Student: The site centres on a target phenylalanine that sits on a strand and meets two of the binder's helices. The target is a CYTH domain-containing protein from an Acholeplasmataceae bacterium.

Its sequence is: MYQNIEIEFKSKLSFEDYQKIFAKFYLEGNLFKQTNYYFDTTSLDLLHKNIILRIREKGYNYKITLKISEGVGSLESHVIIDAAIKEKYLKEGFNTSLYFPNYNYDVVFQTSLLNHRAITPYENGVIFLDKCEYNNLIDYEVEFEHDNYELGKKIFENFLKKLDIPYTKTNRKSRRAIESMNK

The starting minibinder is: SRFERIKAELREGLETAGPDLLFDFQFLLQEVEESEAAYREAREQGDPDAIAKILHRLDALEAMMRRDERRAQ

Predicted complex (target, then binder):
């Protein structure tokens, strides 16, 4: 298990504003596919506590992440697994205390989200441009990750302003995906 | 070359940081190798637009490597 703090800023995008960023940064060659498999108890205890638990598939690599709010950012805890363990957990679920001592939940697979993620360096940080597909829905968002909260906030605000993109609040991917189930 | 420098750094990270970088650096190494192959082909064909796109993708891969290194430390 390893941990990091993530500081990010994000905005929902219309398809037109997604296309604007995509063209601005010539991102047609910078798309990377990843799939998130979201886990929670049958009563959605993690969602109600604003805790994210997922397996992320990227290439032939798989990682469990527990993500919790921490100050102005999030504390992410990661465990690398293989494909066989991922398939077992998708079918059978698992108990979180196996990896995360302070969290004892029997979790099961809820739903998945396919993310077509474009990536570009920007102002000593990283912009992620996401096209998300889940439960027959498609949405778009831009994220900016930076090591300094105050500076990162200003950079992201200026980024949106320069492109004439309104800031639009959006829920976390996990919440959007889980809440859209059977809707 | 820039490709060789980035690959060397990725391989060193896989050797020294262990599982903390395994997920991300294995992915990045595969992507850099594929970009290098595409770069060689674009150079042979004299295709400056393809070269520029490949180097732009390499910028993104290097940024991801730097981000992942910071998060592992």
């Amino acid at each position: 298990m390893y941990q990091n703090i993530e500081i990010e800023f994000k905005s929902k995008l219309s398809f037109e504003d997604y296309q604007k960023i995509f063209a601005k940064f010539y991102l047609e060659g910078n798309l990377f596919k990843q799939t998130n498999y979201y886990f929670d108890t049958t009563s959605l205890d993690l969602l109600h506590k604003n805790i994210i638990l997922r397996i992320r598939e990227k290439g032939y690599n798989y990682k469990i992440t527990l993500k919790i709010s921490e100050g102005v950012g999030s504390l992410e805890s990661h465990v690398i697994i293989d494909a066989a363990i991922k398939e077992k957990y998708l079918k059978e679920g698992f108990n979180t205390s196996l990896y995360f001592p302070n969290y004892n939940y029997d979790v099961v697979f809820q739903t998945s989200l396919l993310n077509h993620r474009a990536i570009t360096p920007y102002e000593n940080g990283v912009i992620f441009l996401d096209k998300c597909e889940y439960n027959n829905l498609i949405d778009y968002e831009v994220e900016f990750e930076h090591d300094n909260y105050e500076l990162g906030k200003k950079i992201f605000e200026n980024f949106l302003k320069k492109l004439d993109i309104p800031y639009t609040k959006t829920n976390r991917k996990s919440r959007r995906a889980i809440e859209s189930m059977n809707k | 070359s820039r490709f060789e420098r980035i690959k060397a750094e990725l391989r060193e990270g896989l050797e020294t940081a262990g599982p903390d970088l395994l997920f991300d650096f294995q992915f990045l190494l595969q992507e850099v190798e594929e970009s290098e192959a595409a770069y060689r082909e674009a150079r042979e064909q004299g295709d400056p637009d393809a070269i520029a796109k490949i180097l732009h993708r390499l910028d993104a891969l290097e940024a991801m490597m730097r981000r992942d290194e910071r998060r592992a430390q």

How do they fit together?

Tutor: That phenylalanine is F32. Binder helix 2 lies along the target's strands near K58, while helix 3 runs past F32 toward I119 and V126. All the structures and shifts in binding here are computed, not measured.

Student: Would one anticipate F23→L + R67→E binding less well than the starting design?

Tutor: Yes, much weaker binding is predicted, and no reliable pose emerges. Binder F23, on helix 2, rests against target R56, K58, N61, Y62, K63 and I80. Binder R67, on helix 3, touches target V126 and F128 and forms a salt bridge with E145. Leucine offers less surface than the ring, and glutamate would set like charges together, so either change could be responsible. The start remains the parent.

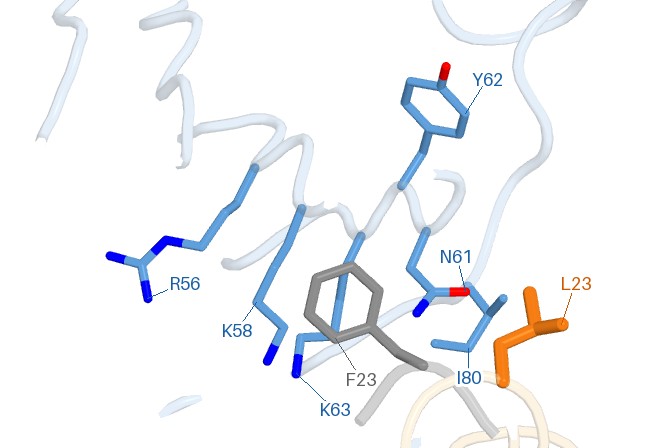
F23→L near target R56, K58, Y62 and I80, with the old side chain gray, the new one orange and target residues blue. These views use one predicted model apiece and draw its polar contacts as dashes; only those that persist from model to model count as bonds in the text.

Student: How does F23→R + A60→E change affinity?

Tutor: It probably lowers it sharply, again leaving no dependable pose. Arginine brings positive charge toward target R56, K58 and K63, while glutamate may crowd the spot where binder A60, on helix 3, meets target N30. Their effects can't be separated, and neither is kept.

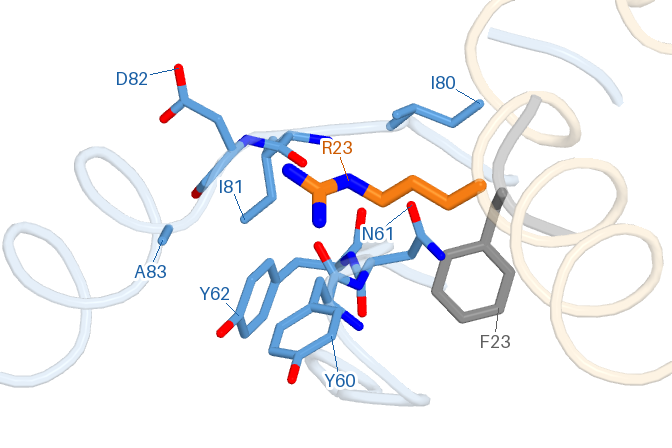
F23→R near target Y60, N61, Y62 and I80, with the variant laid onto the parent's pose.

Student: How would you describe the impact of D24→N?

Tutor: Negative, most likely, and the binder's placement becomes uncertain. Binder D24, on helix 2, forms a salt bridge with target K58. Asparagine has nearly the same shape without the charge, which suggests that the charge matters. D24 stays.

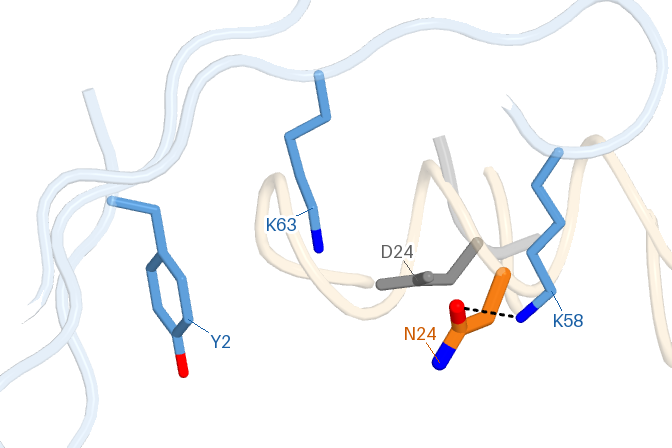
D24→N near target Y2, K58 and K63.

Student: Should we expect A63→F to weaken binding?

Tutor: No, better binding is expected. On helix 3, the alanine touches only target P121, whereas phenylalanine reaches I119, T120, P121 and V126. The ring seems to cover a largely nonpolar patch that a methyl group leaves open. Binder H56 also gains a hydrogen bond to target N30. This candidate becomes the parent.

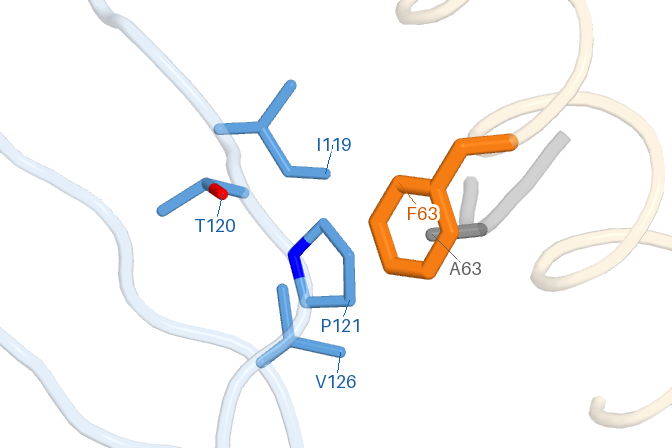
A63→F beside target I119, T120, P121 and V126.

Student: What does F23→R + Q30→D do to affinity?

Tutor: It probably lowers it greatly, and no trustworthy pose is found. The F23 ring is gone again, and binder Q30, which leans on target Y60 from helix 2, becomes a shorter acid that may not reach as far. With both changed, aspartate can't be judged alone. The parent stands.

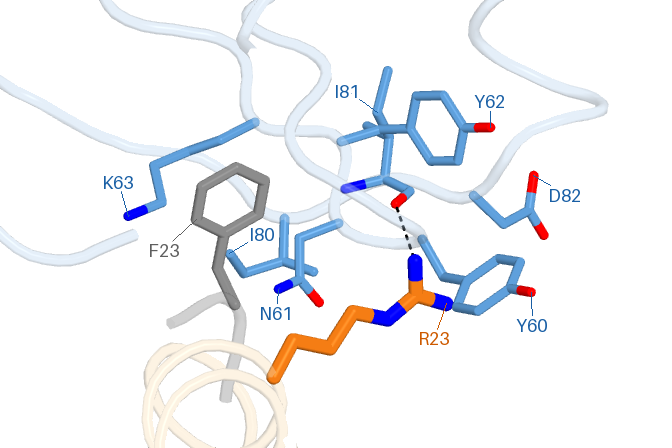
F23→R near target Y60, N61, Y62, K63 and I80.

Student: And the impact of F23→A alone?

Tutor: Negative, most likely. Of the ring's target partners, alanine keeps only I80. Nearby, binder P19, L22 and F27 lose touch with target Y2, I80 and F32 respectively, and new contacts from binder D20 and L21 to target M1 and Y2 apparently don't compensate. The ring seems to seat helix 2, partly by lying against the nonpolar stems of lysine and arginine. F23 stays.

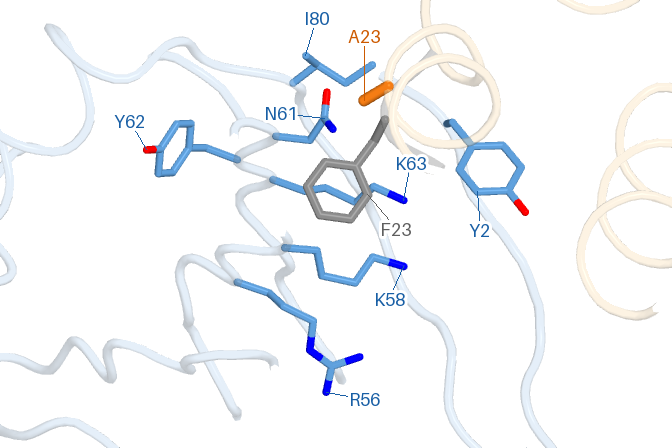
F23→A among target Y2, R56, K58, N61, Y62, K63 and I80.

Student: Is D20→E + R67→Y predicted to bind less well than the parent?

Tutor: No, better binding is predicted. Binder residue 20, on helix 2, touches target Y2 either way. At 67, tyrosine trades the salt bridge with target E145 for a hydrogen bond, keeps V126 and adds I119 and F128 relative to the parent. A ring with a polar tip suits a greasy patch edged by an acid, though the gain belongs to the pair. Both changes carry forward.

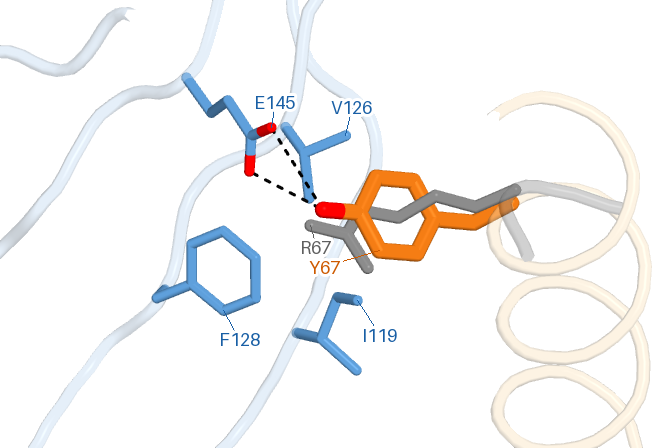
R67→Y beside target I119, V126, F128 and E145.

Student: How does F23→R + H56→R affect affinity?

Tutor: It probably lowers it. Binder R23 touches only target N61, and binder D24 loses its salt bridge with target K58, bonding to N61 instead. On helix 3, arginine at 56 keeps histidine's hydrogen bond to the target Y26 backbone but loses the one to N30. Other contacts shift too, with binder E31 leaving target F32 and binder K53 reaching target E28. This fits a need for the F23 ring, although H56→R may contribute. Neither is kept.

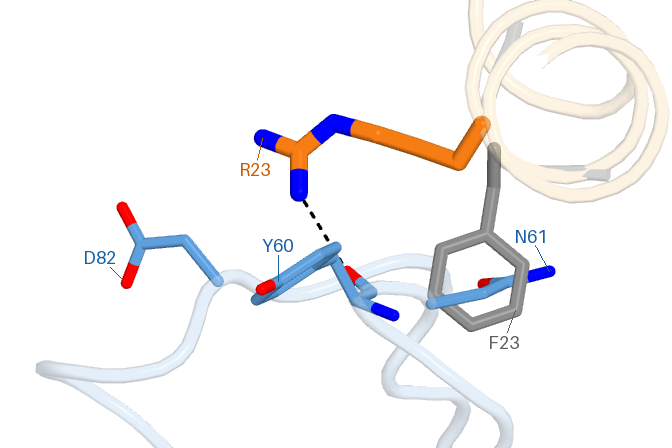
F23→R near target Y60, N61 and D82, with the old binder laid onto the new pose.

Student: How would you describe the effect of Q30→E?

Tutor: Positive, most likely. Glutamate still rests against target Y60, and adds hydrogen bonds to that residue's backbone and to N61. It has glutamine's reach, and both its terminal oxygens accept hydrogen bonds, which plausibly suits this turn in the target. This is the new parent.

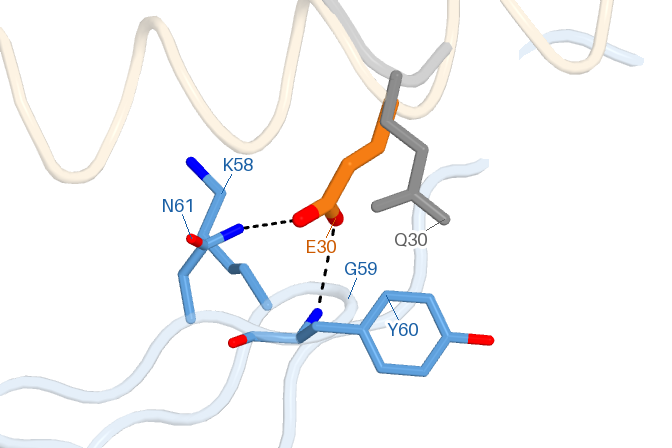
Q30→E beside target K58, G59, Y60 and N61.

Student: Is E15→R expected to bind less well than the parent?

Tutor: No, comparable binding is anticipated. Binder position 15 is on helix 1, and neither side chain makes lasting contact with the target, which is presumably why reversing the charge matters so little. The parent keeps E15.

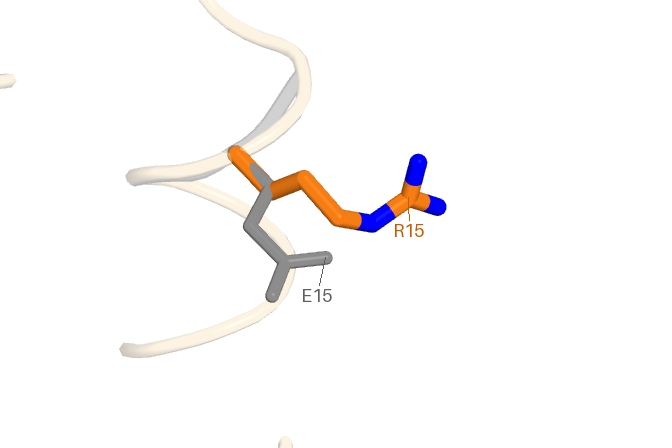
E15→R, with no target residue close enough to be drawn.

Student: What happens to affinity with E20→Y + E31→Y?

Tutor: It probably falls a long way. Binder Y20 still touches target Y2. Binder Y31, on helix 2, keeps glutamate's contact with target F32 and adds a hydrogen bond to the target L31 backbone. But binder R57 loses its own bond to that backbone, and both it and binder A60 come off F32. The bulky ring may be displacing helix 3, though Y20 can't be cleared. Both changes are dropped.

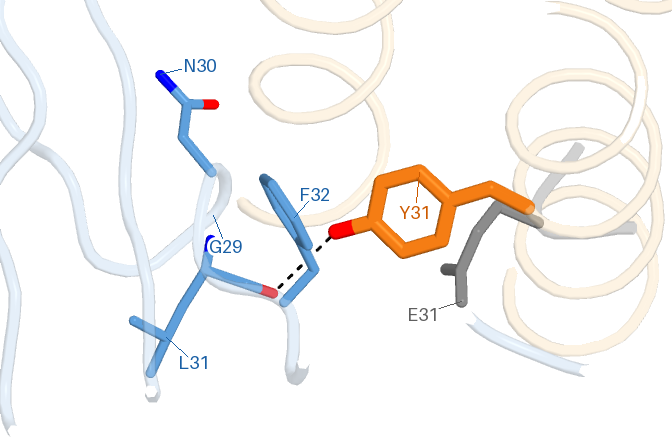
E31→Y beside target G29, N30, L31 and F32.

Student: What impact does Q26→Y have?

Tutor: Negligible, most likely. Binder Q26, on helix 2, lies against target N61, and tyrosine only grazes it. The larger ring seems to find nothing more to cover, so Q26 stays.

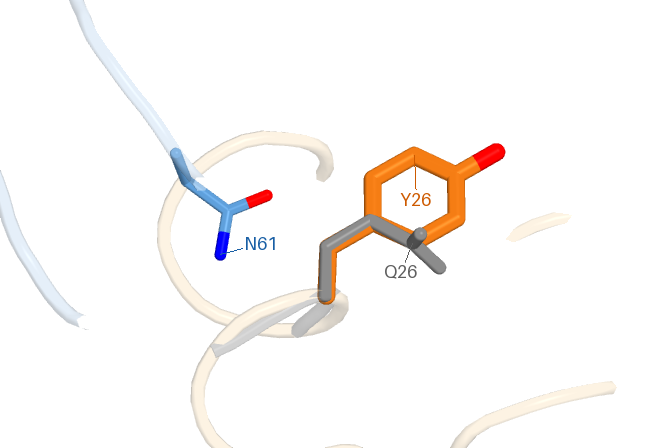
Q26→Y near target N61.

Student: Would one anticipate L22→E + L61→I binding less well?

Tutor: No, stronger binding is predicted. Binder residue 22, on helix 2, touches target I80 before and after, and binder residue 61, on helix 3, likewise stays against target F32. The contacts don't explain the gain, and neither change can take the credit alone. Both enter the parent.

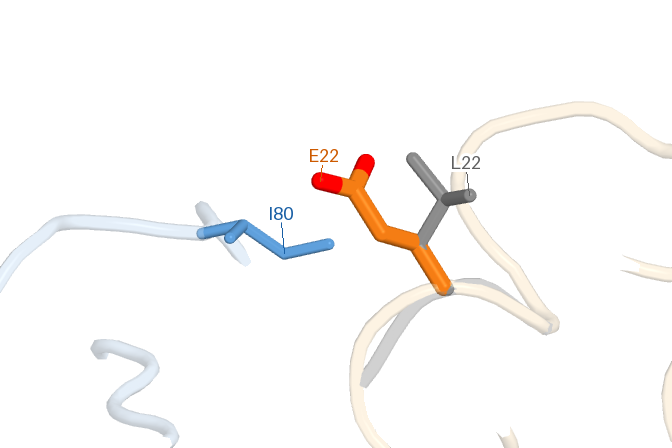
L22→E beside target I80.

Student: How does E22→H change affinity?

Tutor: It probably leaves it about the same. Histidine merely brushes target I80, where glutamate rests against it, so neither that contact nor the negative charge appears essential. E22 stays.

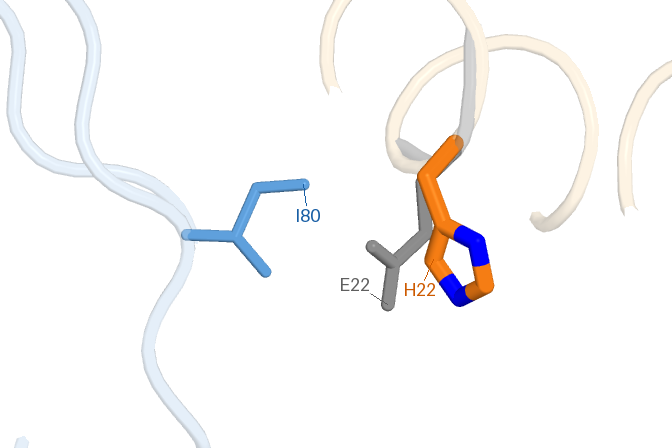
E22→H beside target I80.

Student: How would you describe the impact of F27→Y + R57→E?

Tutor: Strongly negative, most likely, with no credible pose. Binder F27, on helix 2, nestles against target F32, K58 and G59, where an added hydroxyl may not fit. Binder R57, on helix 3, lies against F32 and donates hydrogen bonds to the target backbone at G29 and L31, which glutamate's side chain can't do. Either could account for the loss, and neither is kept.

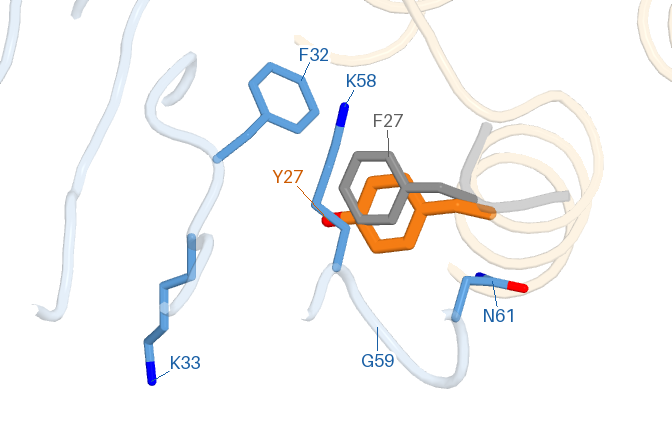
F27→Y near target F32, K58, G59 and N61, with the variant laid onto the parent's pose.

Student: Which design comes out best overall?

Tutor: The one carrying D20→E + L22→E + Q30→E + L61→I + A63→F + R67→Y. It is predicted to bind far better than the start, with a confidently modelled interface.

Its sequence is: SRFERIKAELREGLETAGPELEFDFQFLLEEVEESEAAYREAREQGDPDAIAKILHRLDAIEFMMRYDERRAQ

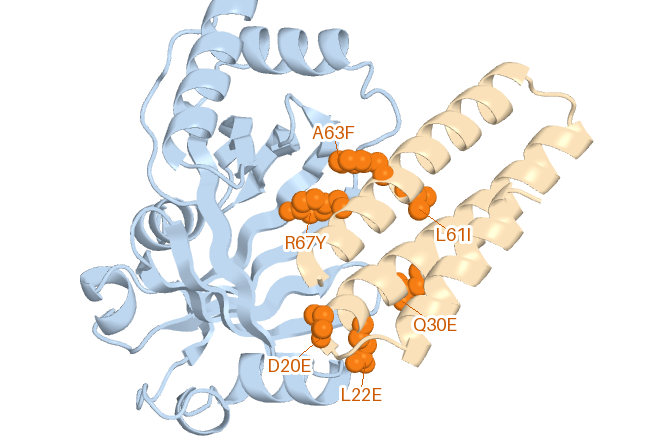
The whole final complex, with the target pale blue, the binder pale orange and side chains that differ from the start as orange spheres.

Student: So what does this target want from a binder?

Tutor: On helix 2, the predictions favor phenylalanine at 23 against the target's strands around K58 and I80, an acid at 24 to pair with K58, and glutamate at 30 to bond with Y60 and N61. On helix 3, they favor aromatic cover of the target patch around I119 and V126, with phenylalanine at 63 and, on evidence from a paired change, tyrosine at 67 reaching E145.

Around target F32, they favor keeping binder F27, E31, R57 and A60, with H56 nearby, though each is changed only alongside another position. Binder positions 15, 22 and 26 look tolerant of the changes tried. The things to avoid are shrinking or charging residue 23, neutralizing residue 24 and, more tentatively, crowding target F32 or giving up binder R57's hydrogen bonds to the target backbone.